The target was Protein RnfH from Coxiella burnetii.

Target sequence: MISIIIAYATPEKQVEIPLTVEESCTLVVAVKRSGILQQFPEINLSQAIVGIHNKRTALDAGLRDGDRIEIYRPLTMDPKQARLLRAKRGKIRRMVRGEAG

Starting minibinder sequence: SEEEAEDLVFEYYKIEFRVLMDPSPAVLREGTAQLKALLVDVERLIREGGHSADTMRAMFVLRDYAEDRIEEYEDRLAQ

Predicted starting complex, target first:
Amino acid sequence: MISIIIAYATPEKQVEIPLTVEESCTLVVAVKRSGILQQFPEINLSQAIVGIHNKRTALDAGLRDGDRIEIYRPLTMDPKQARLLRAKRGKIRRMVRGEAG
Amino acid sequence: SEEEAEDLVFEYYKIEFRVLMDPSPAVLREGTAQLKALLVDVERLIREGGHSADTMRAMFVLRDYAEDRIEEYEDRLAQ
Repeated sequence: MISIIIAYATPEKQVEIPLTVEESCTLVVAVKRSGILQQFPEINLSQAIVGIHNKRTALDAGLRDGDRIEIYRPLTMDPKQARLLRAKRGKIRRMVRGEAG
Repeated sequence: SEEEAEDLVFEYYKIEFRVLMDPSPAVLREGTAQLKALLVDVERLIREGGHSADTMRAMFVLRDYAEDRIEEYEDRLAQ
């Protein structure tokens, strides 16, 4: 048996789920067993970006005791979408003009 | 190179993730500094050119996300 942590975060909610699994358990099995996909239905595991120890990791990878699995939100291919959603916040505060000197 | 570009993308994910997990002023300041340093490397790769179209597109996307996060973190620090 090995001890691992599965972590995911959004601006609204952050979780770290400790889990004990068999040594033969893969990353994808551990993620499914953790219940994190039920807590965050927006996670599409087949398209998710996952890392262990600062490295992108495949879903079928094996695990070691002490591994921390981090599930990241992938960047969208349309950078204008994120800019549009956030720009209104900054513009409301400085809407008359943007120059500061 | 493609490997350097992928490393920069993962660096961004790690910085954002740390701030999401702990959005304290100290972590926001550190994340902002890390993103500014990241942008130096991203802008260098864009300026160098000669990378695949997919790599260049990823660097333009990453630049926009990093700039948006810096603006967001600095706005939150000002509140």

All structures and effects on binding described here were computed, and none was measured.

The variant Y13T+F17Y+Y65I probably scored below the starting design, which remained the baseline. On binder helix 1, Y13 had lain against target I49 and Y72 through L75, hydrogen bonding to the L75 backbone, whereas threonine reached only Y72. Binder Y17 gained a hydrogen bond to target R68 but lost A7 and Y8, and on helix 3, I65 gave up the hydrogen bonds to target T76. The pose also shifted, and no substitution could be singled out.

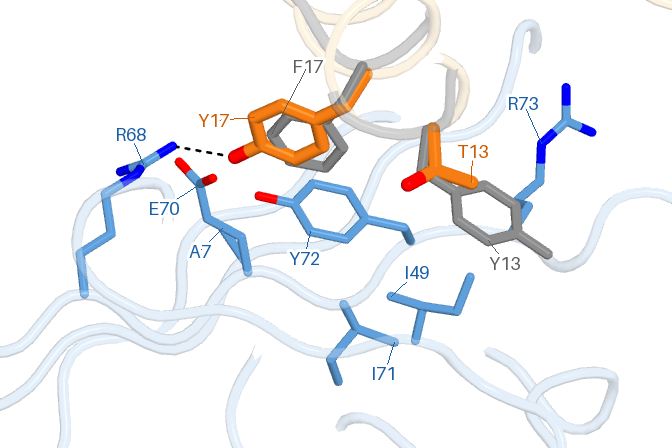
F17Y and Y13T near target I49, R68 and Y72, with the old binder laid onto the new pose, old side chains in gray, new ones in orange and target residues in blue. The close-ups each come from a single predicted structure, whose polar contacts are dashed; only those that persist from model to model count as bonds in the text.

D68L+Q79G scored level with the baseline and was not kept. Leucine gave helix 3 a hydrophobic contact with target L85, to no apparent benefit. The binder's last residue had no lasting contact as either glutamine or glycine.

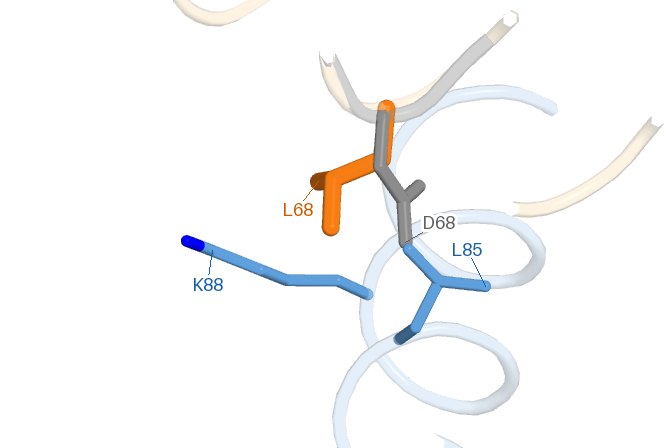
D68L near target L85 and K88, with the old binder superposed on the new pose.

L20I was predicted to bind far worse. On helix 1, leucine had rested on target A9, T10 and P11, where a strand runs into a loop. Isoleucine exchanged A9 for Q14, the pose moved, and binder V61 left target L75. As the two side chains are equal in size, the site may be sensitive to where they branch.

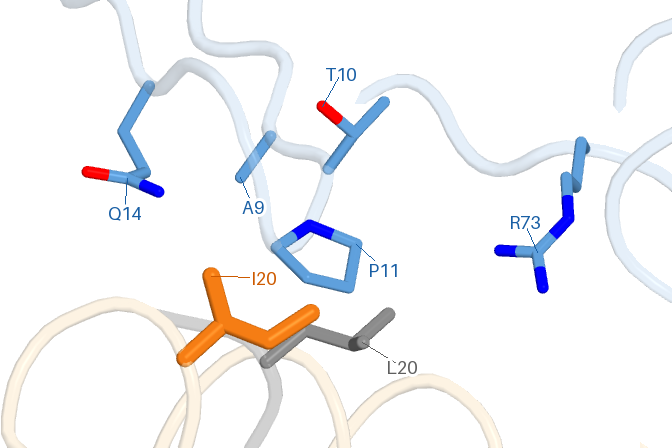
L20I beside target A9, T10, P11 and Q14.

F10T+D68Y+D75Q was expected to hurt, though with some doubt. The binder's F10 ring on helix 1 had spanned target I49, K55, R56 and Y72, of which threonine retained only R56. In the shifted pose, binder Y68 met target L84, L85 and K88, while Q75 stayed off the interface. The packing lost on helix 1 may have outweighed that gained on helix 3.

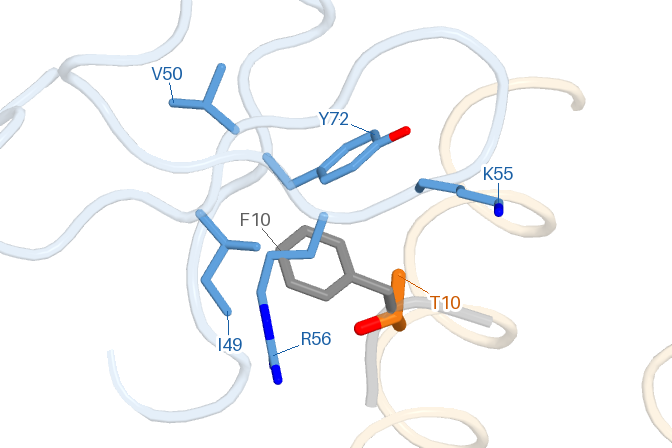
F10T among target I49, K55, R56 and Y72.

F17M+Y65N scored above the starting design and became the baseline. Methionine held target Y8, E70 and Y72 but released A7 and A9. The smaller asparagine preserved both the contact with target L75 and the hydrogen bond to the T76 backbone. The binder also settled differently, bringing its D68 against target P79 and into a salt bridge with R83. This new anchorage may explain the gain, although neither substitution was tested alone.

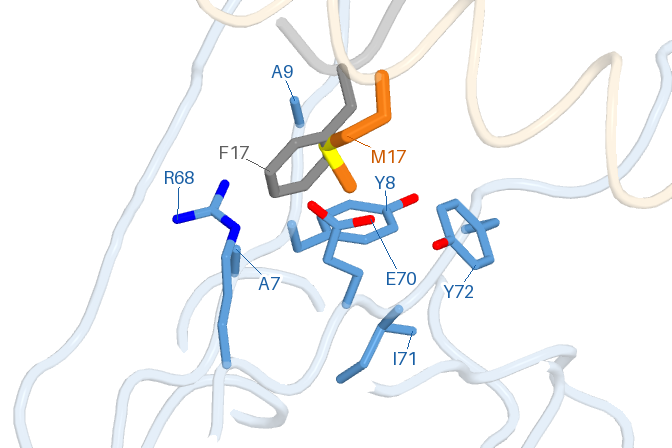
F17M over target A7, Y8, A9, E70 and Y72.

With R69Y+E72Y, predicted binding worsened. Replacing binder R69 removed a positive charge near target R73 and R83, and both new tyrosines on helix 3 touched target R86. However, binder N65 lost its hydrogen bond to the target T76 backbone and D68 left target P79, possibly costing more than the rings supplied.

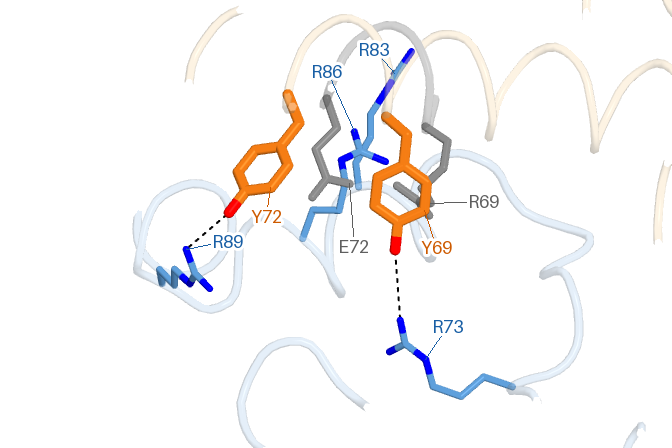
R69Y and E72Y facing target R73, R83, R86 and R89.

K14H scored below the baseline. On helix 1, lysine had hydrogen bonded to the backbone of N54 in a target loop. Histidine still touched and bonded to N54, but no longer through its backbone, suggesting that the long, flexible lysine suited this loop better.

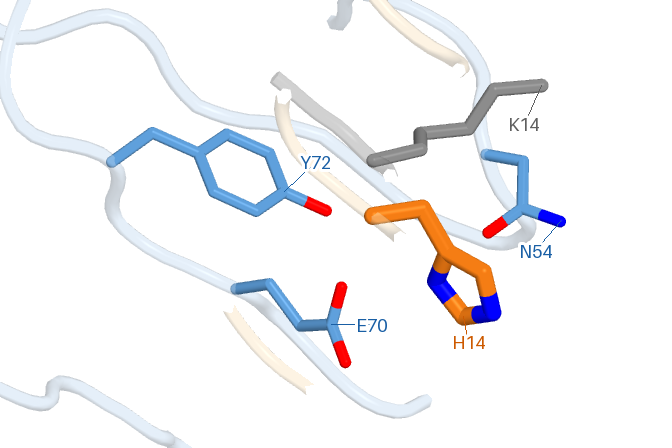
K14H near target N54, E70 and Y72.

Y13W+D64N was predicted to bind worse. Tryptophan stayed on target I49 and Y72 but left P74 and L75, bonding to the R73 backbone instead. Nearby binder F10 lost target I49 and G51, perhaps displaced by the larger ring. Binder N64 touched target P79 just as aspartate had.

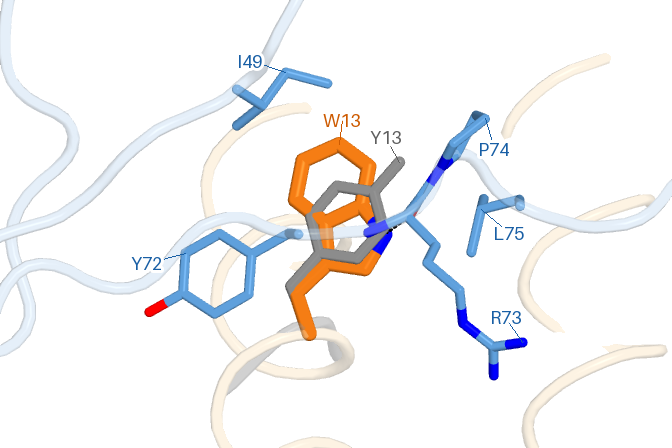
Y13W beside target I49 and Y72 through L75.

E6Q+Y12L+N65S was expected to hurt. On helix 1, Q6 formed hydrogen bonds to target R56, and L12 maintained the contact with target L75. Binder S65 only grazed L75 and lacked the bond to the target T76 backbone. Serine may have been too short, though its effect was not isolated.

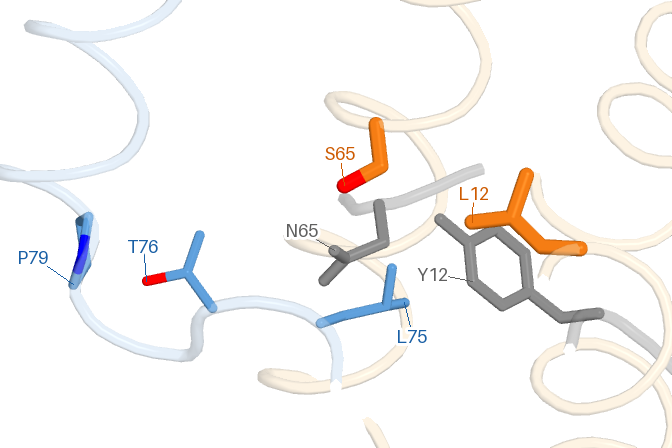
N65S and Y12L around target L75, T76 and P79.

Y13L was predicted to bind better and was carried into the baseline. Leucine kept target I49 and Y72 while giving up P74, L75 and the backbone hydrogen bond. Binder K14 now reached target Y72, and M17 reached target A7. Hydrophobic cover of I49 and Y72 thus seemed sufficient here, and the smaller side chain may have let its neighbors fit more closely.

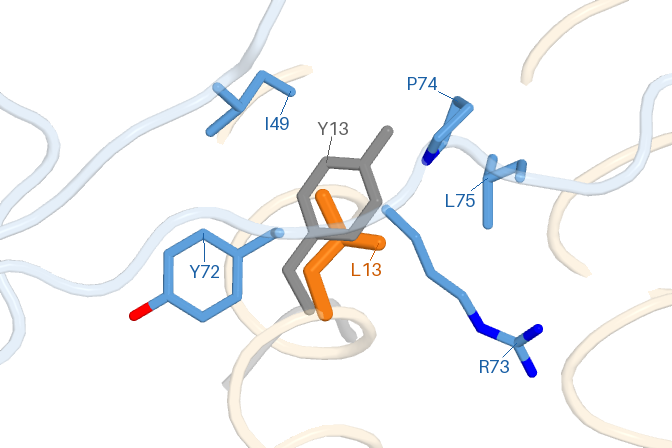
Y13L with target I49, Y72, P74 and L75.

V61L+D64K left predicted binding essentially unchanged, and the baseline stood. On helix 3, L61 stayed against target L75 and traded M77 for T76. Binder K64 moved from target P79 to M77 and approached the similarly charged R89. The binder's hydrogen bond to target T76 and salt bridge to R83 both disappeared, so the contacts did not readily explain the neutral result.

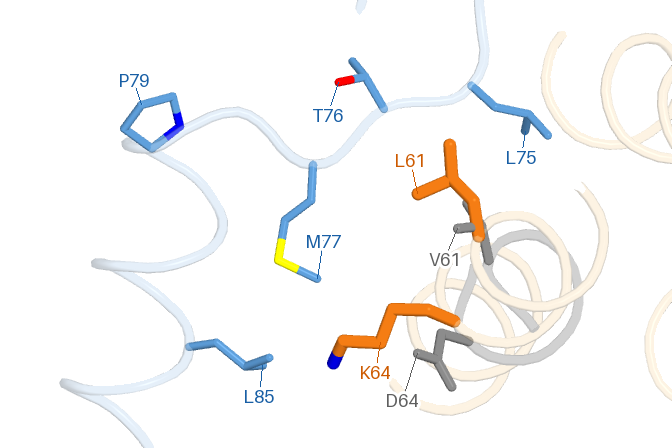
V61L and D64K along target L75, T76, M77 and P79.

E16Q+L20S+N65Y scored far below the baseline. Neutral glutamine at binder position 16, on helix 1, ended the salt bridge with target R73. Serine replaced leucine's packing across target A9 to P11 with a hydrogen bond to the T10 backbone, and tyrosine bonded to the backbone of target L75 rather than T76. Any of these changes could have contributed.

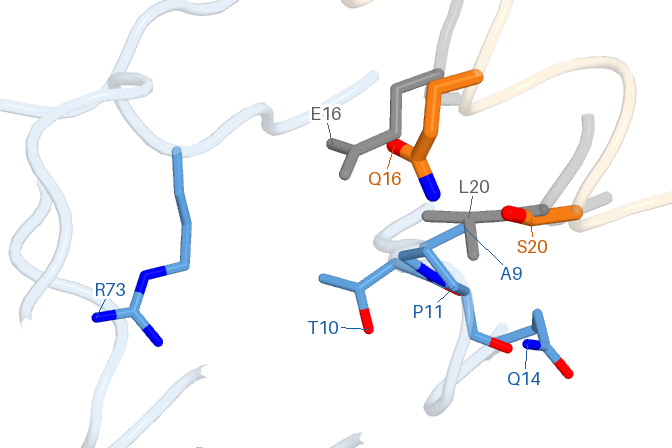
L20S and E16Q near target A9, T10, P11 and R73.

F10H+Y12E+K14N was expected to hurt greatly. Histidine retained phenylalanine's partners and added a hydrogen bond to target Y72, while asparagine bonded to target N54, E70 and Y72 but lost the N54 backbone. Binder positions 9 and 12 both released target L75, and L13 left target I49. The extra polar contacts apparently could not replace hydrophobic packing.

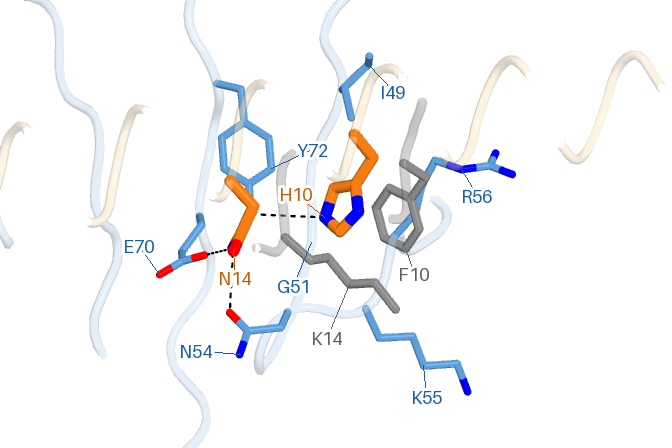
F10H and K14N among target I49, N54, E70 and Y72.

L13Y+E16D+M17F scored slightly above the baseline and replaced it. Tyrosine recovered target P74, L75 and the L75 backbone hydrogen bond. The shorter aspartate kept the salt bridge to target R73, and phenylalanine covered the same strand residues as methionine. Since leucine had earlier outscored tyrosine, the preference at position 13 may depend on its neighbors, or the other substitutions may have offset a cost.

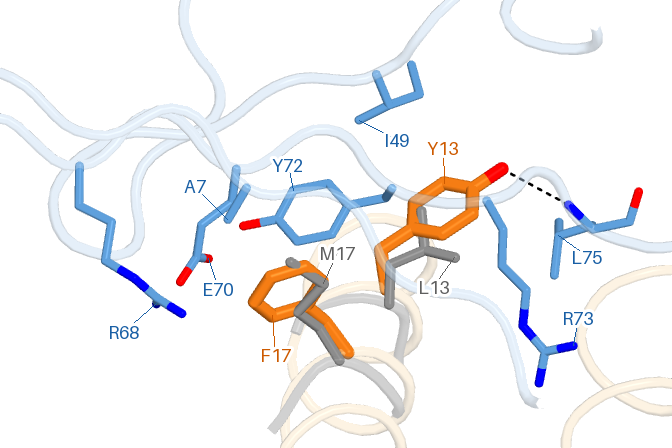
M17F and L13Y against target A7, I49, E70, Y72 and L75.

F10Y was predicted to bind worse. Tyrosine kept all the ring's contacts and added hydrogen bonds to target Y72 and the backbones of K55 and R56. On helix 3, D68 lost target P79 and R83, with D64 taking over the salt bridge. The local contacts did not explain the decline, though burying a hydroxyl group can be costly.

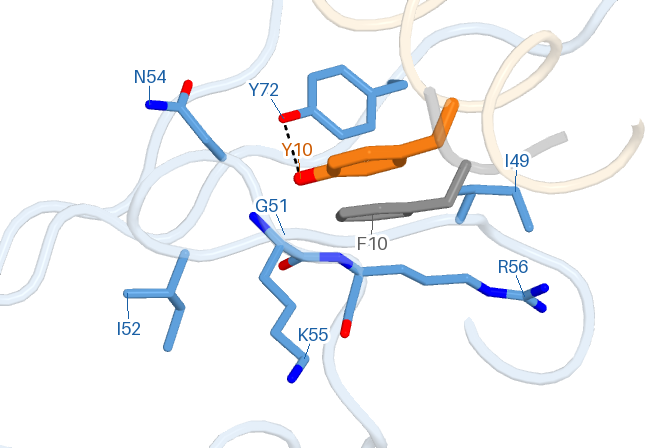
F10Y among target I49, G51, K55, R56 and Y72.

K14Q+L20D+N65T scored far below the baseline. Glutamine and threonine lost the hydrogen bonds to the target backbone at N54 and T76, respectively, and helix 3 lost contacts with target P79. Aspartate formed a salt bridge with target R73, but it also put a charge against A9 and P11, a largely nonpolar surface that plausibly favored leucine.

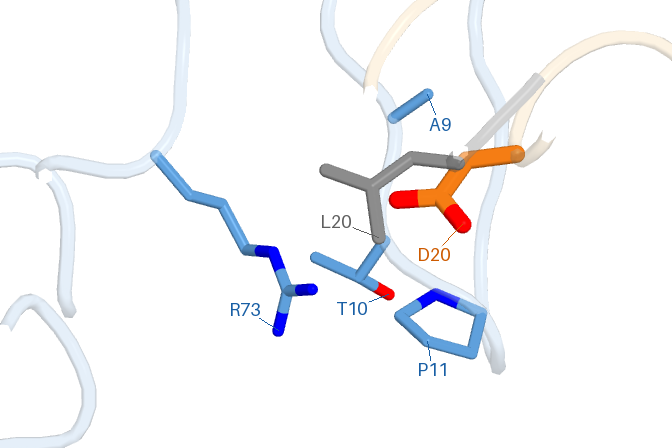
L20D beside target A9, T10, P11 and R73.

For Y13Q+D16E+N65Y, predicted binding was far worse. Glutamine left target P74 and L75 and bonded to the R73 backbone, while glutamate preserved the R73 salt bridge. Binder Y65 made no bond to target T76, and V61 lost target L75 and M77. Together, the substitutions appeared to loosen the hold of both helices on this loop.

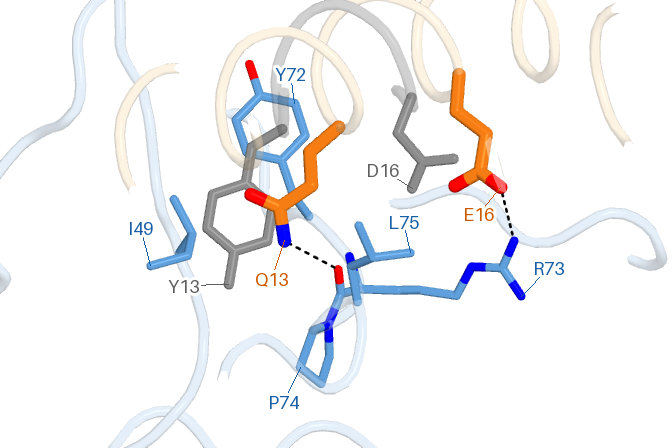
Y13Q and D16E near target I49, Y72, R73 and L75.

The best design overall was the baseline produced by L13Y+E16D+M17F. It differed from the starting design only by E16D+Y65N and was predicted to bind far better.

Final sequence: SEEEAEDLVFEYYKIDFRVLMDPSPAVLREGTAQLKALLVDVERLIREGGHSADTMRAMFVLRDNAEDRIEEYEDRLAQ

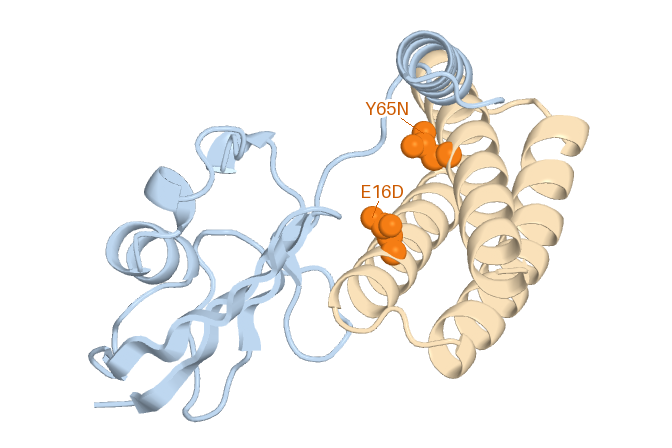
The final complex, with the target in pale blue, the binder in pale orange and the E16D and Y65N side chains as orange spheres.

Overall, the predictions favored a hydrophobic face on binder helix 1: phenylalanine at position 10 against target I49, N54 to R56 and Y72; tyrosine or leucine at 13 on target I49 and Y72; phenylalanine or methionine at 17 across the target strands; and leucine at 20 on target A9 to P11. Binder Y12 and M21 extended this face, flanked by lysine at 14 for the target N54 backbone and an acidic residue at 16 for target R73. On helix 3, the favored arrangement placed V61 on target L75, asparagine at 65 within bonding reach of the target T76 backbone, and D68 beside target P79 and R83. The predictions argued against isoleucine at 20, tyrosine at 10 and histidine at 14, each tested alone. Less directly, they disfavored polar residues at 10 and 20, threonine, glutamine or tryptophan at 13, and replacement of N65. Added hydrogen bonds were not in themselves a sign of better predicted binding.